The binder covers a surface near the C-terminus of TusB, a sulfur relay protein from Shewanella. This surface is made up of a helix, the loop that follows it and the neighbouring strands. The binder, a 91-residue minibinder, meets it mainly with its third and fourth helices.

Target sequence: MILHHFQTSLCSDNAFTAALPLIANEDYLLLSSDALYGLLNPTVQSKLVGYAVYVLAQDCEALGLTEKLSDYTALDYAGFVQLTLKSDKVITW

Starting binder: PSKKEIVESVIRRFREKVPPDGSLSSKEVINALIESFEEAAAGVSKSSELYLNQKTKMDYIVMYLRIEPDKFTPKEMREEILSLLEIDAAN

All structures and binding effects here are computed rather than measured, so they may be mistaken. Mutations are always in the binder, and each trial is compared with the current lead, which at first is the starting design.

What happens with Thr56Val, in helix 3, where the threonine only grazes the target's Val90?

Result: Predicted affinity is about the same, and the mutation is not kept. Valine does settle against Val90, but trading a hydroxyl for a methyl group apparently adds too little to matter.

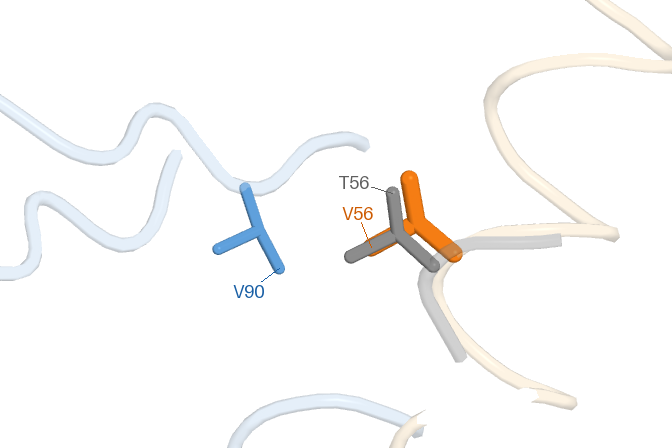
Thr56Val beside the target's Val90, with the old side chain in gray, the new one in orange and target residues in blue. In every panel, a dashed line is a polar contact in that particular model; some don't hold up in repeat predictions, and the text doesn't count them.

How does Glu49Tyr + Tyr64Trp + Leu84Tyr fare? In helix 3, Glu49 forms a salt bridge with the target's Lys89, and Tyr64 lies against its Tyr77, Ala78 and Val81. Leu84, in helix 4, touches the target's Val81 and Leu85.

Result: The variant has far lower predicted affinity and is set aside. No reliable bound arrangement emerges. Losing the charge pair or crowding the target helix with larger rings could each be responsible.

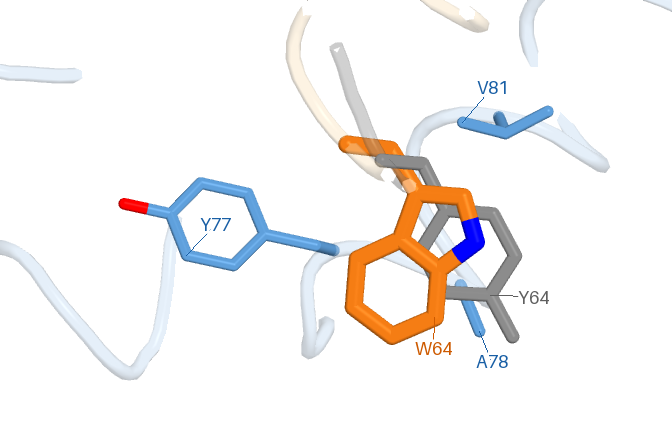
Tyr64Trp with the target's Tyr77, Ala78 and Val81.

What does Ile67Leu do in helix 3, where the isoleucine rests on the target's Tyr77?

Result: There is no real change in predicted affinity, so Ile67 stays. Leucine touches the same ring, while the binder's Ile87 loses contact with the target's Gln82. Either of these similarly sized hydrophobic side chains seems to suit Tyr77.

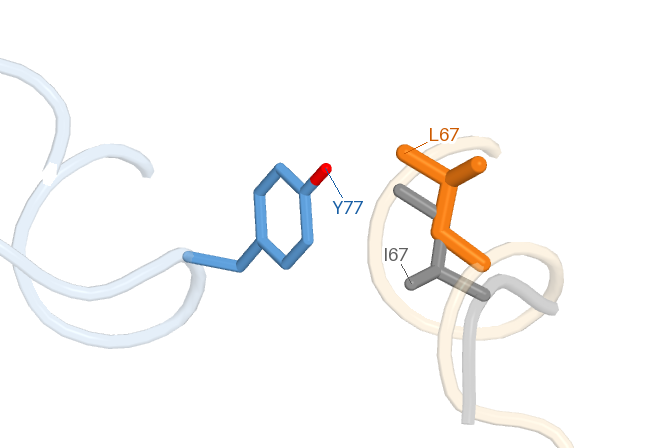
Ile67Leu next to the target's Tyr77.

What comes of Ala42Glu + Leu52Gln + Val62Thr? Ala42 is in helix 2, the others are in helix 3, and none has a lasting contact with the target.

Result: Predicted affinity holds level, and the current lead is unchanged. The new, more polar side chains do not engage the target either, which probably explains the indifference.

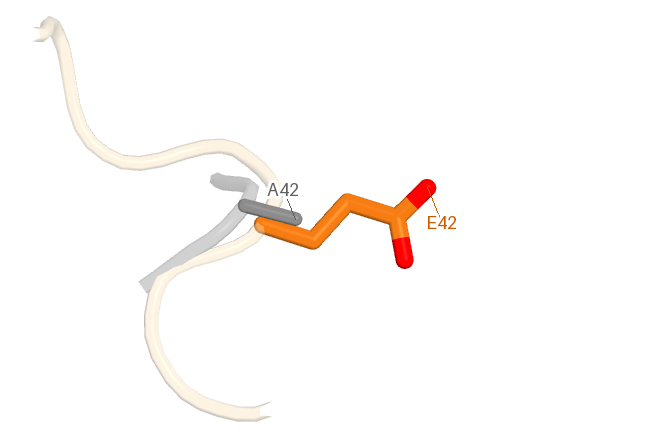
Ala42Glu, with no target residue near enough to be drawn.

What is the effect of Ile61Gln, which replaces a helix 3 side chain lying against the target's Leu85?

Result: Predicted affinity is higher, and this variant becomes the current lead. Glutamine keeps the Leu85 contact and also reaches the target's Val81. Although its tip is polar, its longer, flexible chain may follow this hydrophobic surface better than branched isoleucine does.

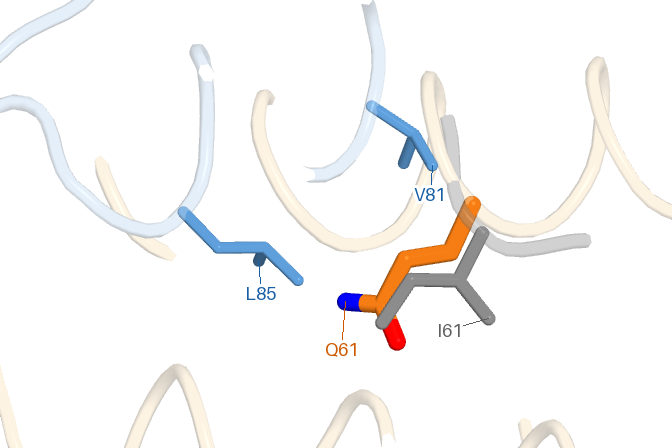
Ile61Gln with the target's Val81 and Leu85.

How does helix 3 respond to Asn53Tyr + Lys57Gln + Tyr60Leu? In the current lead, Asn53 touches the target's Lys89, and Lys57 touches its Leu85 and hydrogen bonds to the backbone of its Ser87. Tyr60 lies against the target's His5, Phe80, Thr84 and Val90, and hydrogen bonds to His5 and Thr92.

Result: Far lower predicted affinity rules this variant out, and its position on the target is uncertain. Leucine has neither tyrosine's broad ring nor its hydroxyl, and glutamine is shorter than lysine and uncharged. These are plausible costs, but they cannot be separated from each other or from the added bulk at position 53.

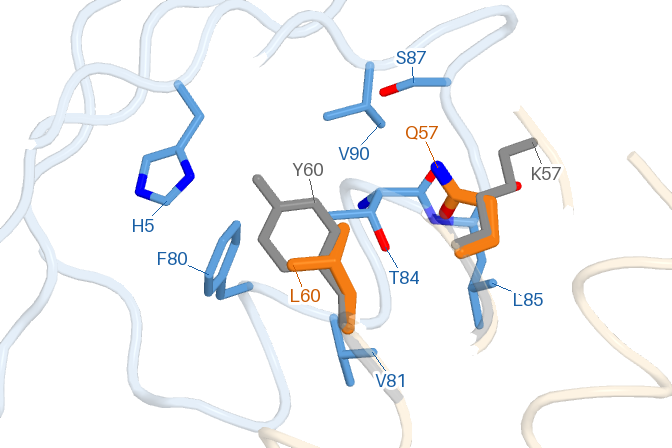
Tyr60Leu and Lys57Gln, overlaid on the earlier design's pose, with target residues including His5, Phe80, Leu85, Ser87 and Val90.

What about Asn91His at the binder's tail, where the asparagine leans on the target's Lys86?

Result: Predicted affinity is essentially unchanged, and Asn91 is retained. Histidine touches the target's Lys86 and Ser87, and hydrogen bonds to Asp88 and the Lys86 backbone. Such bonds at an exposed chain end may do little more than replace bonds to water.

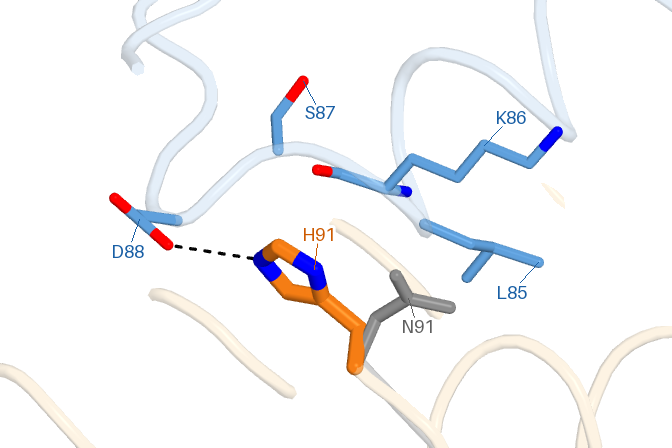
Asn91His with the target's Leu85, Lys86, Ser87 and Asp88.

And what does Asn91Gly do to that same contact with the target's Lys86?

Result: This time predicted affinity is lower, so the mutation is dropped. Glycine makes no persistent contact with the target. Together with the histidine trial, this suggests that a side chain here is useful, perhaps both to meet Lys86 and to keep the tail from becoming too flexible.

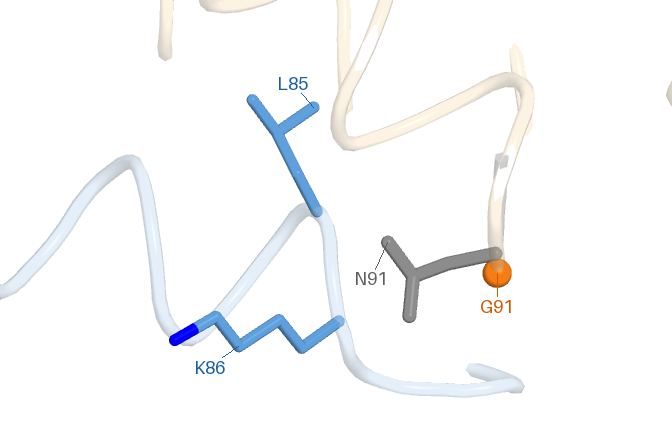
Asn91Gly near the target's Leu85 and Lys86.

What follows from Ile87Trp in helix 4, where the isoleucine sits against the target's Gln82 and Lys86?

Result: Predicted affinity is much lower, and Ile87 remains. The complex can no longer be modelled with confidence. The large, rigid indole probably does not fit between helix 4 and the target helix.

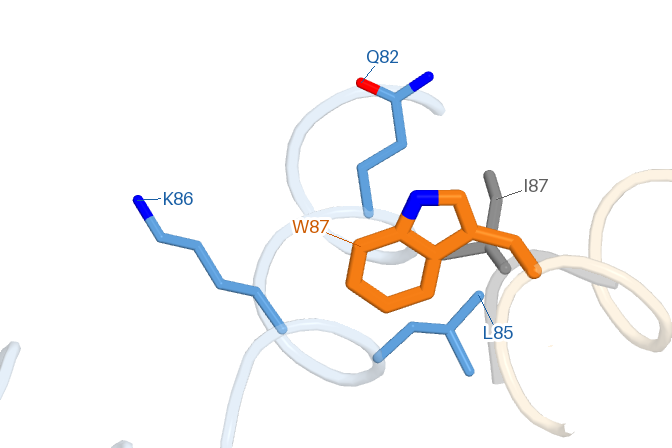
Ile87Trp with the target's Gln82, Leu85 and Lys86.

How does Lys57Arg + Lys71Asn + Leu84Met perform? Lys57 meets the target's Leu85 and Ser87 backbone, Lys71 in helix 3 has no regular partner on the target, and Leu84 meets the target's Val81 and Leu85.

Result: The combination is discarded, with far lower predicted affinity and no dependable binding pose. Arginine preserves charge and methionine preserves hydrophobicity, but both alter shape at the interface. Either could be the problem, and an indirect effect of Asn71 is not excluded.

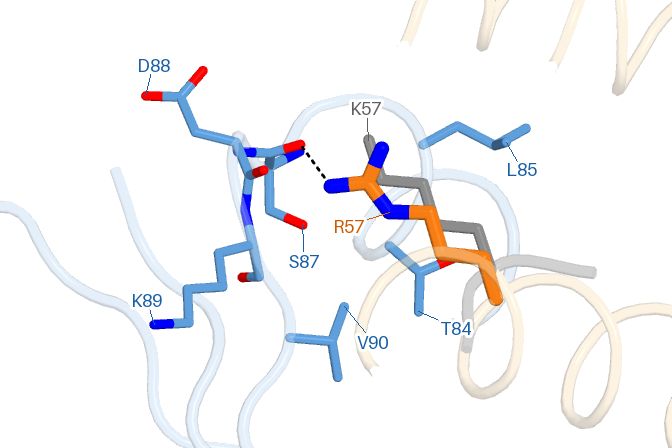
Lys57Arg with the target's Thr84, Leu85 and Ser87 through Val90.

Where does Leu52Gln + Ile87Val + Asp88Tyr lead? Leu52 does not engage the target, while in helix 4, Ile87 touches the target's Gln82 and Lys86, and Asp88 touches its Leu85.

Result: With higher predicted affinity, this variant takes over as the current lead, carrying all three mutations forward. Gln52 makes no steady contact, Val87 keeps Lys86 but gives up Gln82, and Tyr88 lies against Leu85. The binder's Lys57 no longer touches Leu85. An aromatic ring plausibly suits a leucine better than a carboxylate does, and valine may ease the fit, though no single mutation can be credited.

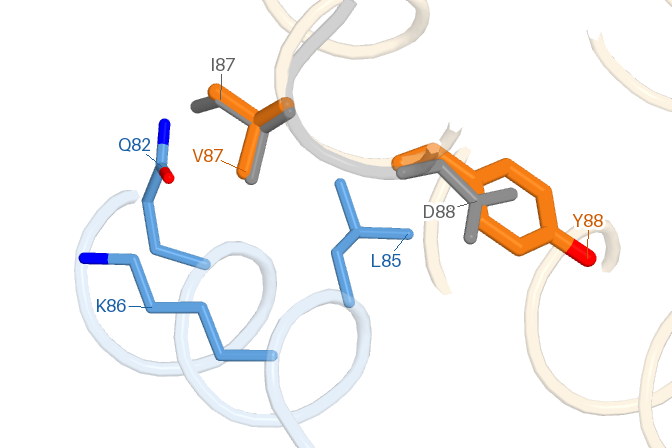
Ile87Val and Asp88Tyr with the target's Gln82, Leu85 and Lys86.

What happens with Met63Ala + Leu84Tyr + Asn91Glu? Met63, in helix 3, rests on the target's Phe80, Leu84 on its Leu85, and Asn91 on its Lys86.

Result: Predicted affinity is far lower, so none of these is adopted. No trustworthy pose is found. Alanine may leave Phe80 uncovered and tyrosine may crowd position 84, but their shares, and that of the new charge at the tail, are unknown.

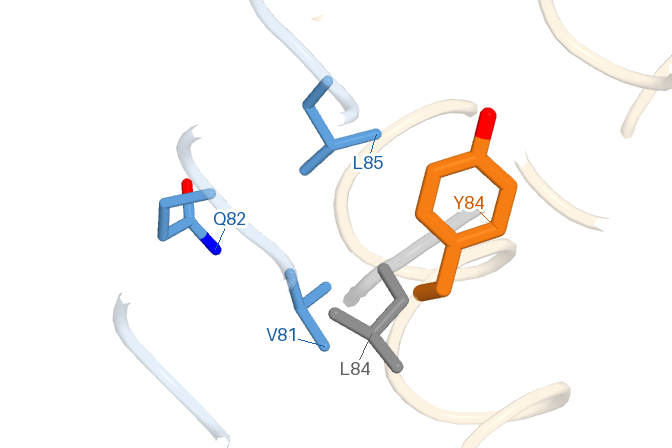
Leu84Tyr with the target's Val81, Gln82 and Leu85.

What does Leu84Phe do on its own, given that the leucine touches the target's Leu85?

Result: It leaves predicted affinity much lower and is not kept. Phenylalanine touches the target's Val81 and Leu85, but the interface shifts around it. The binder's Lys57 gains contact with the target's Thr84, including a backbone hydrogen bond, and Val87 reaches Leu85. Meanwhile the binder's Gln61 loses Val81 and Leu85, and Asn53 loses the target's Lys89. The ring seems to gain its place at the expense of helix 3. This fits the idea that position 84 needs leucine's shape, as the variants containing tyrosine or methionine also hint.

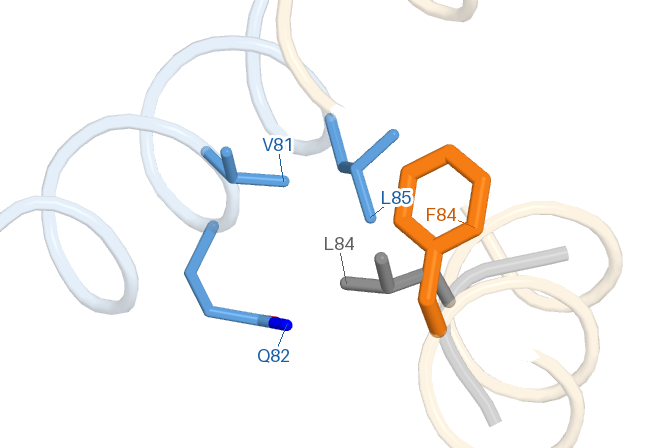
Leu84Phe with the target's Val81, Gln82 and Leu85.

What is the effect of Arg66Glu, a charge reversal at a helix 3 position with no stable target contact?

Result: Predicted affinity stays about where it was, and Arg66 is left in place. Glutamate finds no partner on the target either, so the charge here appears to matter little.

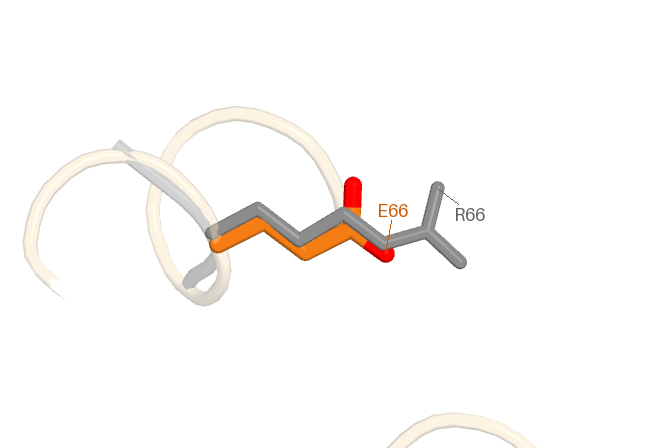
Arg66Glu, with no target residue close enough to show.

How does Ser47Glu + Val62Ile + Pro69Ala turn out? Ser47 is in a loop, Val62 and Pro69 are in helix 3, and none is in steady contact with the target.

Result: Predicted affinity is higher, making this the current lead. The new residues also stay clear of the target, although the binder's Val87 now touches the target's Leu85. Direct contacts do not explain the gain. Replacing a helical proline or adjusting internal packing might steady the binder, but that is conjecture.

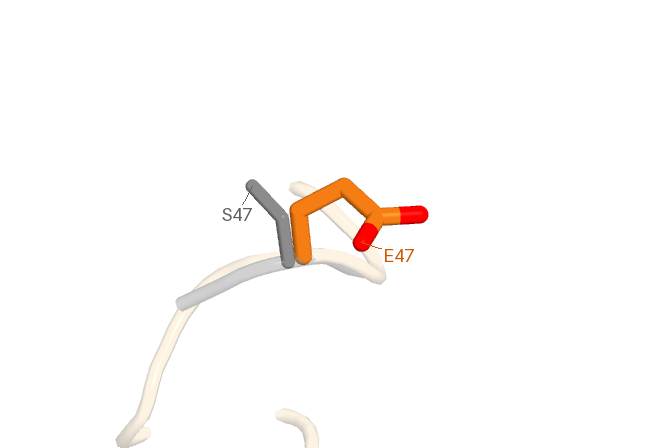
Ser47Glu, with no target residue within drawing range.

What does Asn53Leu + Gln61Ala + Ile67Met do along helix 3? The original residues touch the target's Lys89, Leu85 and Tyr77, respectively.

Result: The variant shows far lower predicted affinity, and the current lead stands. Leu53 and Met67 keep their predecessors' partners, but Ala61 only brushes the target's Val81. The binder's Met63 also loses the target's Phe80, and Val87 loses Leu85. A gap left by the small alanine is a reasonable explanation, though this trial does not isolate it.

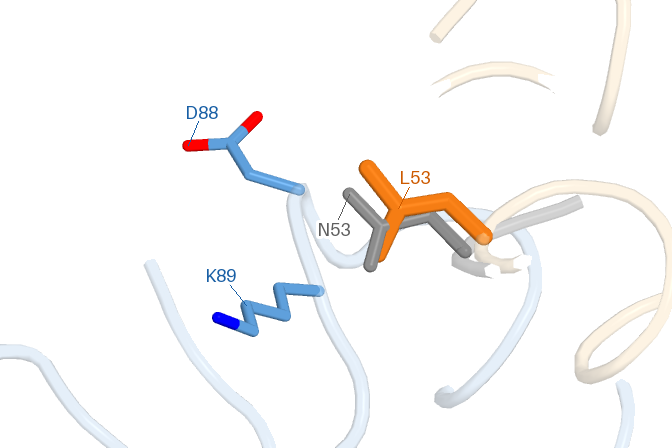
Asn53Leu with the target's Asp88 and Lys89.

The best design overall carries Ser47Glu + Leu52Gln + Ile61Gln + Val62Ile + Pro69Ala + Ile87Val + Asp88Tyr. Its predicted affinity is far higher than that of the starting design, and its interface is modelled with confidence.

Final binder: PSKKEIVESVIRRFREKVPPDGSLSSKEVINALIESFEEAAAGVSKESELYQNQKTKMDYQIMYLRIEADKFTPKEMREEILSLLEVYAAN

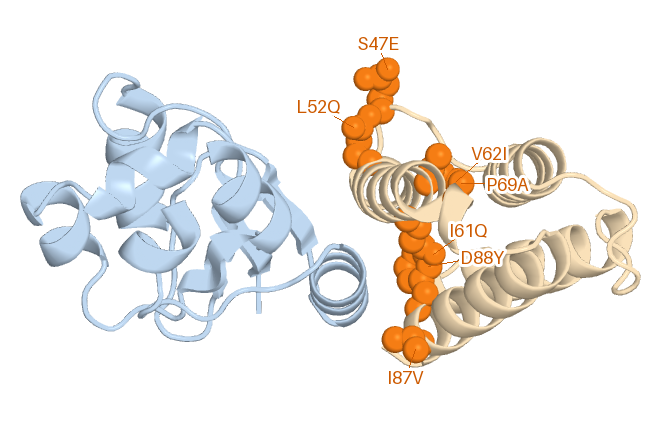
The whole final complex, with the target in pale blue, the binder in pale orange and side chains that differ from the start as orange spheres.

The predictions favor a binder that closely surrounds the target's Leu85, using a long, flexible glutamine at position 61, leucine at 84, a compact valine at 87 and an aromatic tyrosine at 88. Further along the target helix, the binder's hydrophobic Met63, Tyr64 and Ile67 cover Tyr77, Ala78, Phe80 and Val81, with leucine an acceptable alternative at 67. The binder's Tyr60 supplies a ring against the target's Phe80, Thr84 and Val90, plus hydrogen bonds to His5 and Thr92.

At the polar edge, the favored design pairs an acidic Glu49 with the target's Lys89, flanked by the binder's Asn53, and directs Lys57 to the target's Ser87 backbone. Asparagine or histidine at position 91 meets the target's Lys86. The clearest things to avoid are phenylalanine at 84, tryptophan at 87 and glycine at 91. Mutations at 49, 53, 57, 60, 63 and 64 also call for caution, although they were tried only in combinations. Throughout, a close fit appears to count for more in predicted affinity than added bulk or extra contacts.